# Nanobody variants against the phosphocarrier protein HPr

The target is the phosphocarrier protein HPr from Bacillota.

Target sequence: MISKNVKVEVALREEDRPIAFLVQMASQFESKILFETGNKQVNVKSMMGMMSLGLDLDRLEDLTVVADGVDEEEAVSKIEYYLTKGA

Starting nanobody, numbered sequentially like the target: QVQLQESGGGLVQAGGSLRLSCTTSGFTSDAGEESWFRQAPGEEREFVGAIVWFYGITDYADSVKGRFTISRDNAKNTFYLQMNSLKTEDTAVYYCAKGERPGIGFSTSSLDYWGQGTQVTVSS

All structures and binding outcomes here are computed, and none comes from an experiment.

## CDR2 and CDR3 around target F21

Step 1 makes I57V in the nanobody's CDR2, where isoleucine rests against target F21, Q24 and M25. The mutation is predicted to improve binding, and this variant becomes the incumbent, the design that further mutations build on. Valine keeps the same neighbours, while binder F106 gains contact with target R17. The shorter side chain may let the loops settle differently.

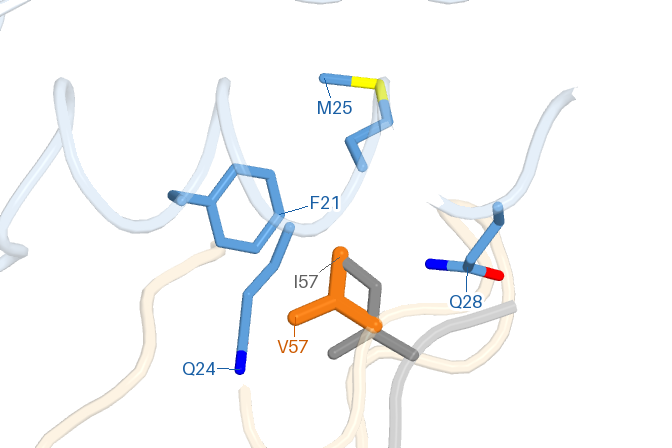
I57V, with the old side chain gray, the new one orange, and target F21, Q24, M25 and Q28 blue. In every panel, a dashed line is a polar contact in that particular model; the text goes by what most predictions agree on, which may be fewer bonds.

Step 2 combines the reversal V57I with I104V in CDR3. V57 touches target F21, Q24 and M25, and I104 touches target A20, F21 and Q24. Predicted binding is weaker. The model cannot place this nanobody reliably, so there are no contacts to interpret, and neither mutation can be blamed alone.

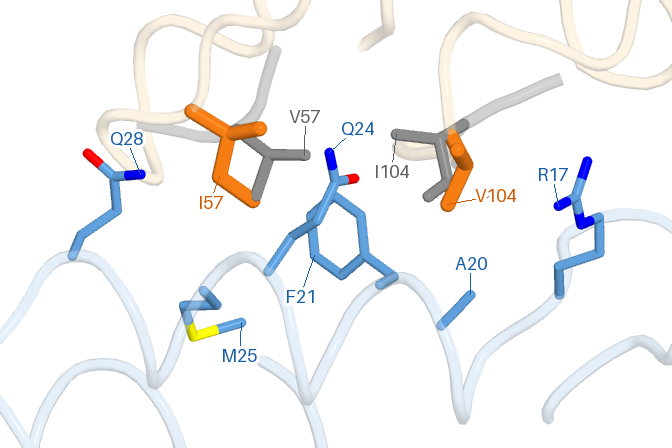
V57I and I104V beside target A20, F21, Q24 and M25.

Step 3 pairs Y55F with F106R. Y55 lies among target F21, M25, Y81 and Y82 and hydrogen-bonds to the target G86 backbone, while F106 leans on target R17. The pair comes out ahead in the prediction, and both are carried forward. F55 gives up the G86 bond but adds contact with target K78 and a backbone hydrogen bond to target Q28. R106 stays against R17 despite their like charges, and the binder's I104 backbone now bonds to R17. These backbone bonds may contribute, though this step cannot separate the mutations.

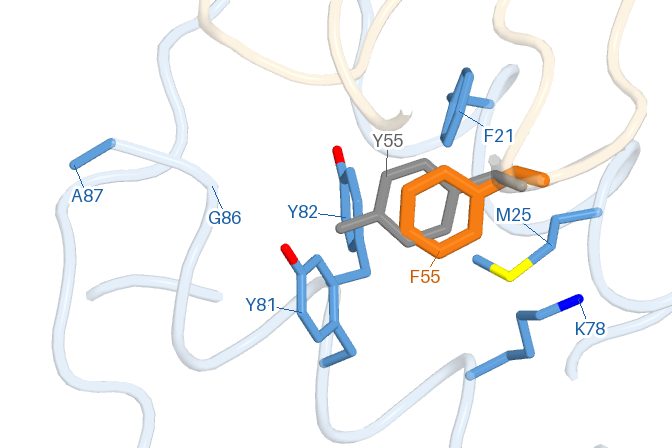
Y55F among target F21, M25, K78, Y81, Y82 and G86.

## CDR3 and the acidic patch at target E15 and D16

Step 4 replaces two glycines through G56S and G105R. G56 only grazes target Q28, and G105 skims target E15, D16 and R17. Together they are predicted to impair binding. S56 remains peripheral and R105 forms a salt bridge with D16, but binder F55 loses its bond to Q28 and binder D59 loses a salt bridge to R17. Either glycine could be supplying flexibility that its loop needs.

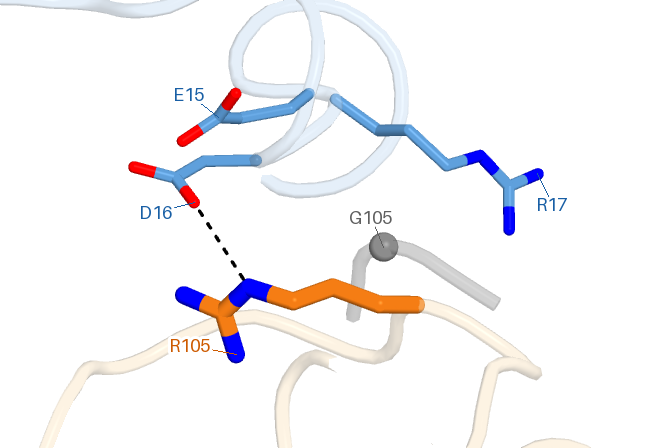
G105R beside target E15, D16 and R17.

Step 5 is R101K. The arginine forms salt bridges with target E15 and D16 and lies against target R13 and A87. Lysine comes out behind in the prediction. It loses the bridges yet remains near the positive R13, and binder P102 loses contact with target F21. Charge alone seems insufficient here, probably because arginine's longer reach and broad guanidinium group help it engage both acids.

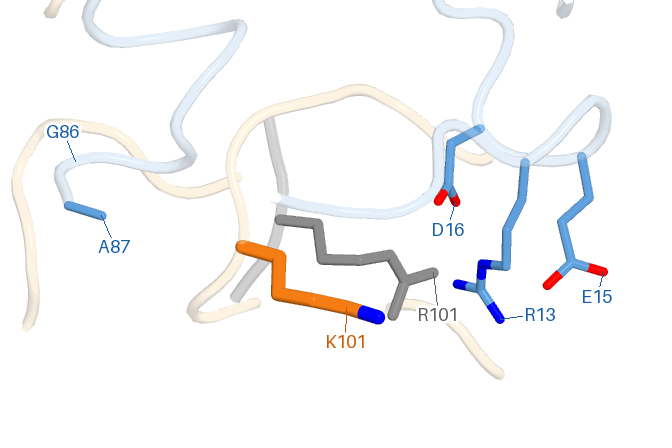
R101K near target R13, E15, D16 and A87.

Step 6 tries S110R, at a serine that just brushes target E15 and D16. Predicted binding is about the same, so the incumbent stays. R110 contacts both acids and makes a salt bridge with D16, while binder R101 leaves target A87. The new ion pair may only repay the cost of ordering and desolvating a long side chain.

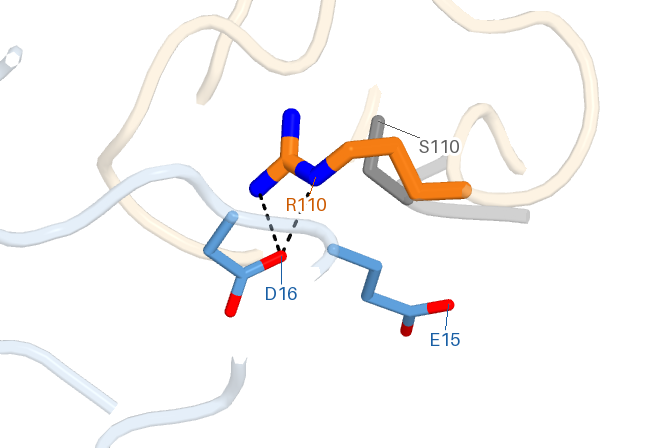
S110R next to target E15 and D16.

Step 7 takes G105R alone, at the glycine skimming target E15, D16 and R17. The prediction is for weaker binding. The salt bridge to D16 forms again, so the contacts do not explain the result. The loop may need a backbone shape that glycine adopts more easily.

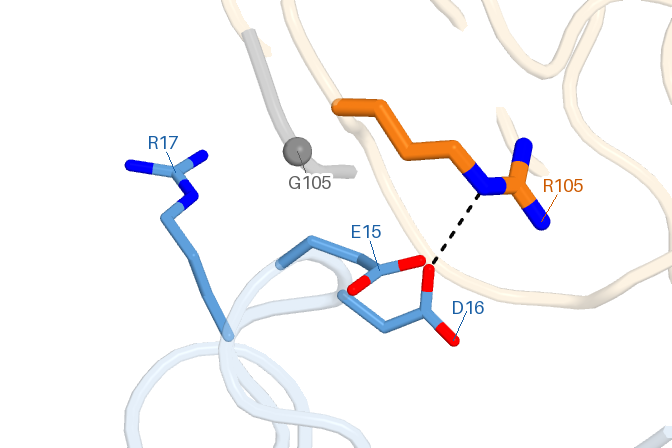
G105R with target E15, D16 and R17.

Step 8 makes G103L, where glycine has only glancing contact with target D16 and F21. This is predicted to impair binding. Leucine presses against D16, and binder R101 loses its bridge to target E15 and its packing with target R13 and A87. Hydrophobic bulk is a poor partner for a carboxylate and plausibly displaces the arginine.

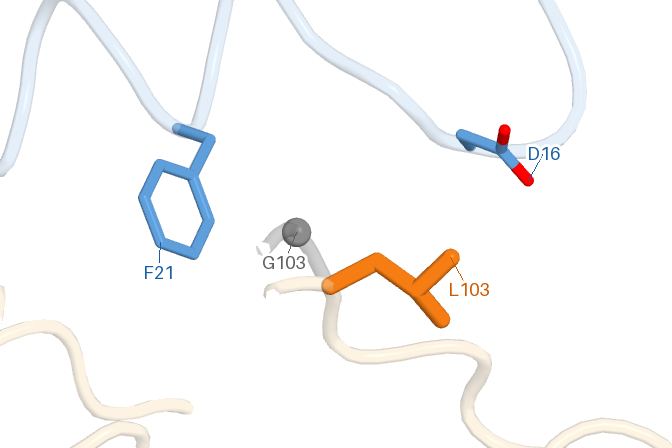
G103L near target D16 and F21.

## The hydrophobic patch and its charged edge

Step 9 introduces V52M in CDR2, where valine sits against target F21. The variant falls behind in the prediction. Methionine hardly reaches target F21 or Y82, and the nanobody shifts, taking binder F55 off F21 and bringing binder P102 to target K85. A compact, branched side chain seems to fit this space better than a long, flexible one.

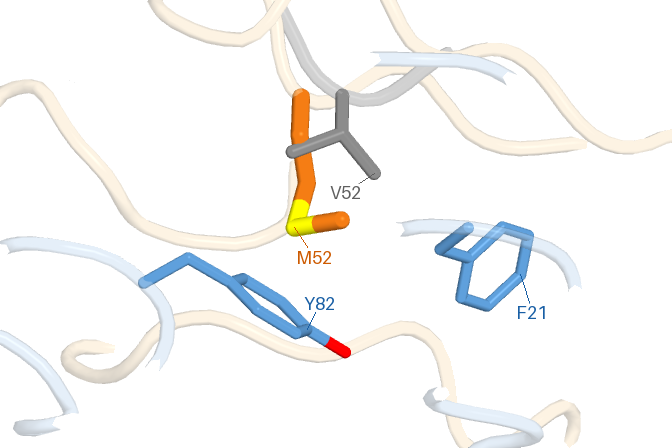
V52M beside target F21 and Y82.

Step 10 combines F55A and R101Q. F55 contacts target F21, M25, K78, Y81 and Y82, while R101 bridges target E15 and D16. Predicted binding is far weaker. Alanine retains only F21 and M25, and glutamine makes faint contacts with no salt bridges. Losing both aromatic packing and charge pairing probably explains the large drop, though their shares are unknown.

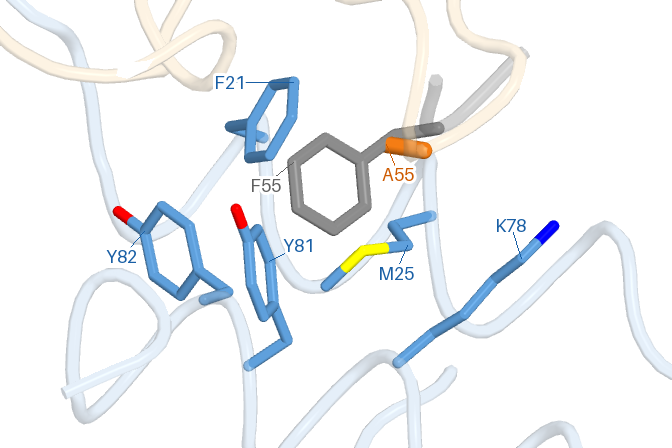
F55A among target F21, M25, K78, Y81 and Y82.

Step 11 tests V57I by itself, at the valine touching target F21, Q24 and M25. It comes out roughly level in the prediction, and valine stays. Isoleucine keeps those neighbours, while binder R101 gains packing with target D16 and loses its bridge to target E15. Valine's earlier advantage apparently depends on the surrounding sequence.

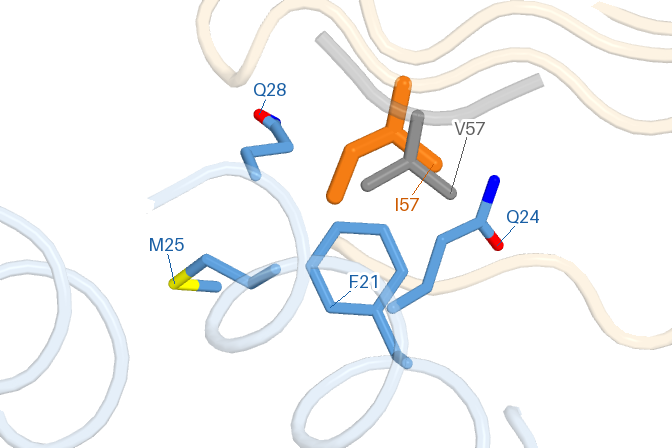
V57I against target F21, Q24 and M25.

Step 12 makes G105Y and S109Q in CDR3. Both original residues lightly touch target E15, and G105 also grazes target D16 and R17. The pair is predicted to impair binding severely. Tyrosine lies against D16, and glutamine finds no stable partner. Binder R101 loses its E15 bridge and binder P102 leaves target F21, which suggests a distorted loop, although either mutation could contribute.

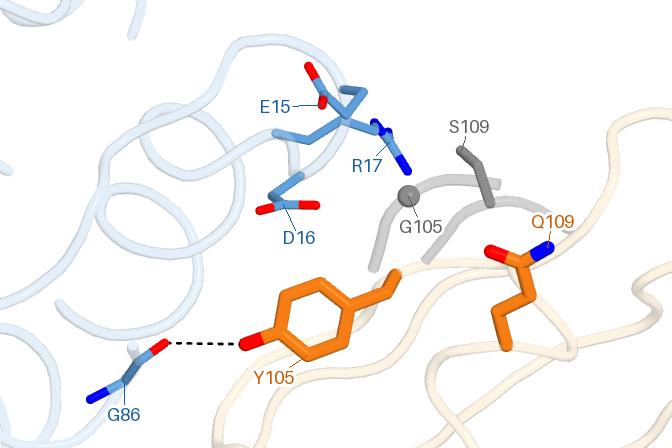
G105Y and S109Q near target E15, D16 and R17.

Step 13 is F55Y, returning a hydroxyl to the ring that lies among target F21, M25, K78, Y81 and Y82. Predicted binding is stronger, and this becomes the incumbent. Tyrosine keeps those contacts and the backbone bond to target Q28, and regains the hydrogen bond to the target G86 backbone. The hydroxyl probably anchors the ring at little cost to packing.

This design differs from the step 1 variant only by F106R, so that mutation appears helpful too. Its position near the like charge of target R17 does not explain why.

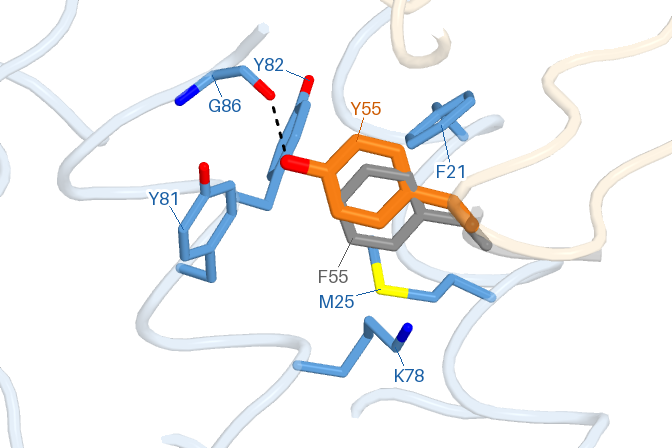
F55Y among target F21, M25, Y81, Y82 and G86.

## Loop contacts from target R13 to Q28

Step 14 reverses a charge with R101E, at the arginine bridging target E15 and D16. It comes out far behind in the prediction. Glutamate pairs with target K85 but sits close to the negative D16, and binder Y55 loses its contact with target Y81 and its bond to target G86. Replacing attraction with repulsion at the acidic patch likely unsettles both loops.

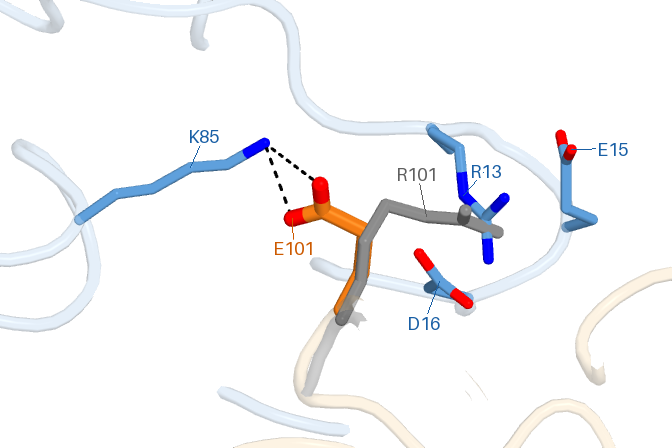
R101E near target R13, E15, D16 and K85.

Step 15 applies G105R to the current incumbent, whose glycine still skims target E15, D16 and R17. Predicted binding is much weaker. Arginine again bridges to D16, while packing is lost between binder Y55 and target G86 and between binder I104 and target A20. Every replacement tried here fits the idea that glycine's size or flexibility matters more than an added contact.

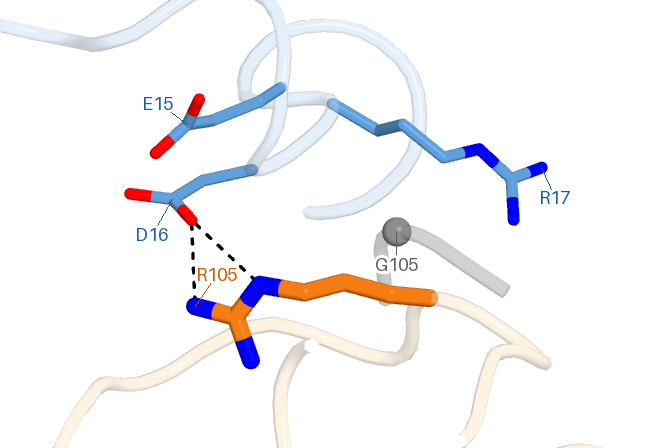
G105R alongside target E15, D16 and R17.

Step 16 makes I104P. The isoleucine's side chain touches target A20 and F21, and its backbone hydrogen-bonds to target D16 and R17. The mutation is predicted to impair binding greatly. Proline contacts R17, A20 and F21, but a backbone bond to target Q24 replaces the earlier ones. Proline has no amide hydrogen and restricts the backbone, which probably disrupts the original pairing.

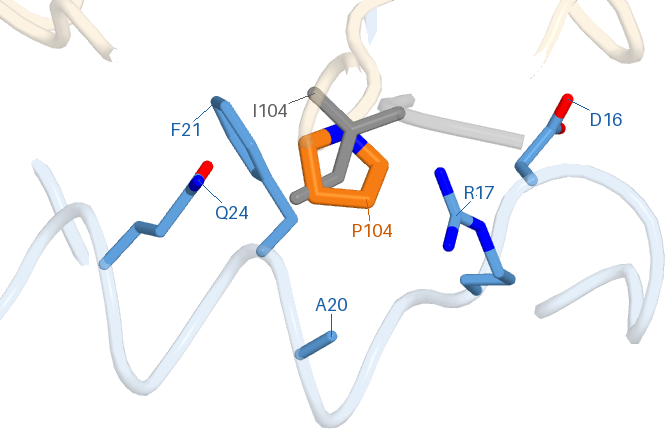
I104P beside target D16, R17, A20, F21 and Q24.

Step 17 combines F54R and G103H. F54 rests on target Y81 and bonds through its backbone to target K78, while G103 grazes target D16 and F21. The variant lands far behind in the prediction. R54 keeps Y81 but loses the K78 bond, and H103 lies against target R17, A20, F21 and Q24 in a shifted complex. Binder Y55 also loses its bond to target Q28. Crowding by histidine could cause the shift, but the arginine may share responsibility.

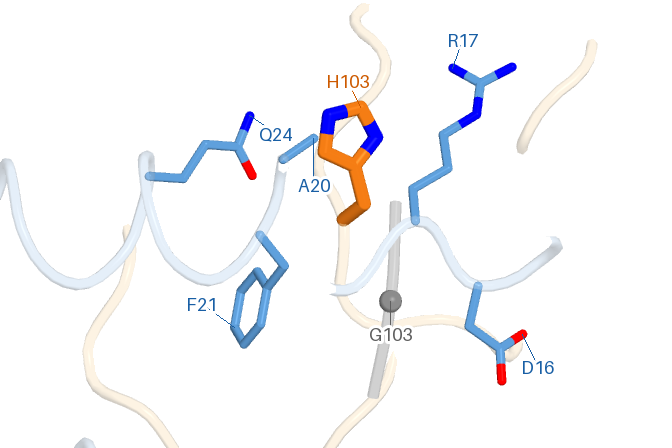
G103H near target R17, A20, F21 and Q24.

## The interface as a whole

The best design overall is the step 13 variant, which carries I57V and F106R relative to the start. Its predicted binding is far stronger than the starting nanobody's, and its interface is modelled with confidence.

Final sequence: QVQLQESGGGLVQAGGSLRLSCTTSGFTSDAGEESWFRQAPGEEREFVGAIVWFYGVTDYADSVKGRFTISRDNAKNTFYLQMNSLKTEDTAVYYCAKGERPGIGRSTSSLDYWGQGTQVTVSS

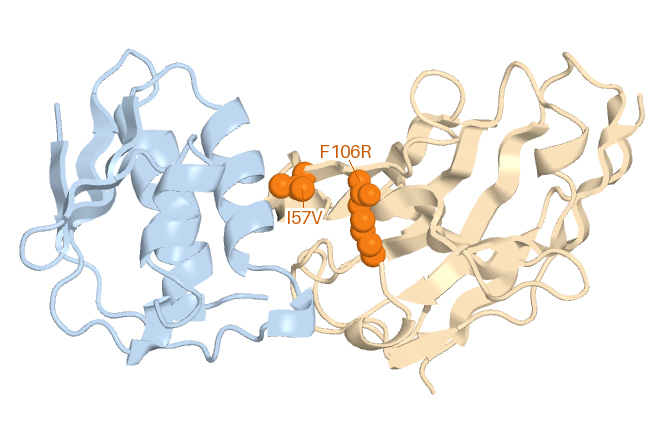
The final complex, with the target pale blue, the nanobody pale orange, and side chains that differ from the start as orange spheres.

The predictions favor a binder that surrounds target F21 with hydrophobic side chains: a compact valine at 52, valine or isoleucine at 57, proline at 102 and isoleucine at 104. Binder position 55 does best with tyrosine, whose ring reaches target F21, M25, Y81 and Y82 while its hydroxyl bonds to the target G86 backbone. Next to it, binder F54 covers target Y81.

At the charged edge, they favor arginine at binder position 101 to engage target E15 and D16, and a backbone at 104 that can hydrogen-bond to target D16 and R17. Arginine is also preferred to phenylalanine at binder position 106, for reasons the contacts leave open.

The binder changes they disfavor are lysine or glutamate at 101, methionine at 52, proline at 104, and bulky replacements for G103 and G105. An extra salt bridge to target D16 brings no predicted gain from either 105 or 110, so preserving the shape of CDR3 appears to matter more than adding ion pairs.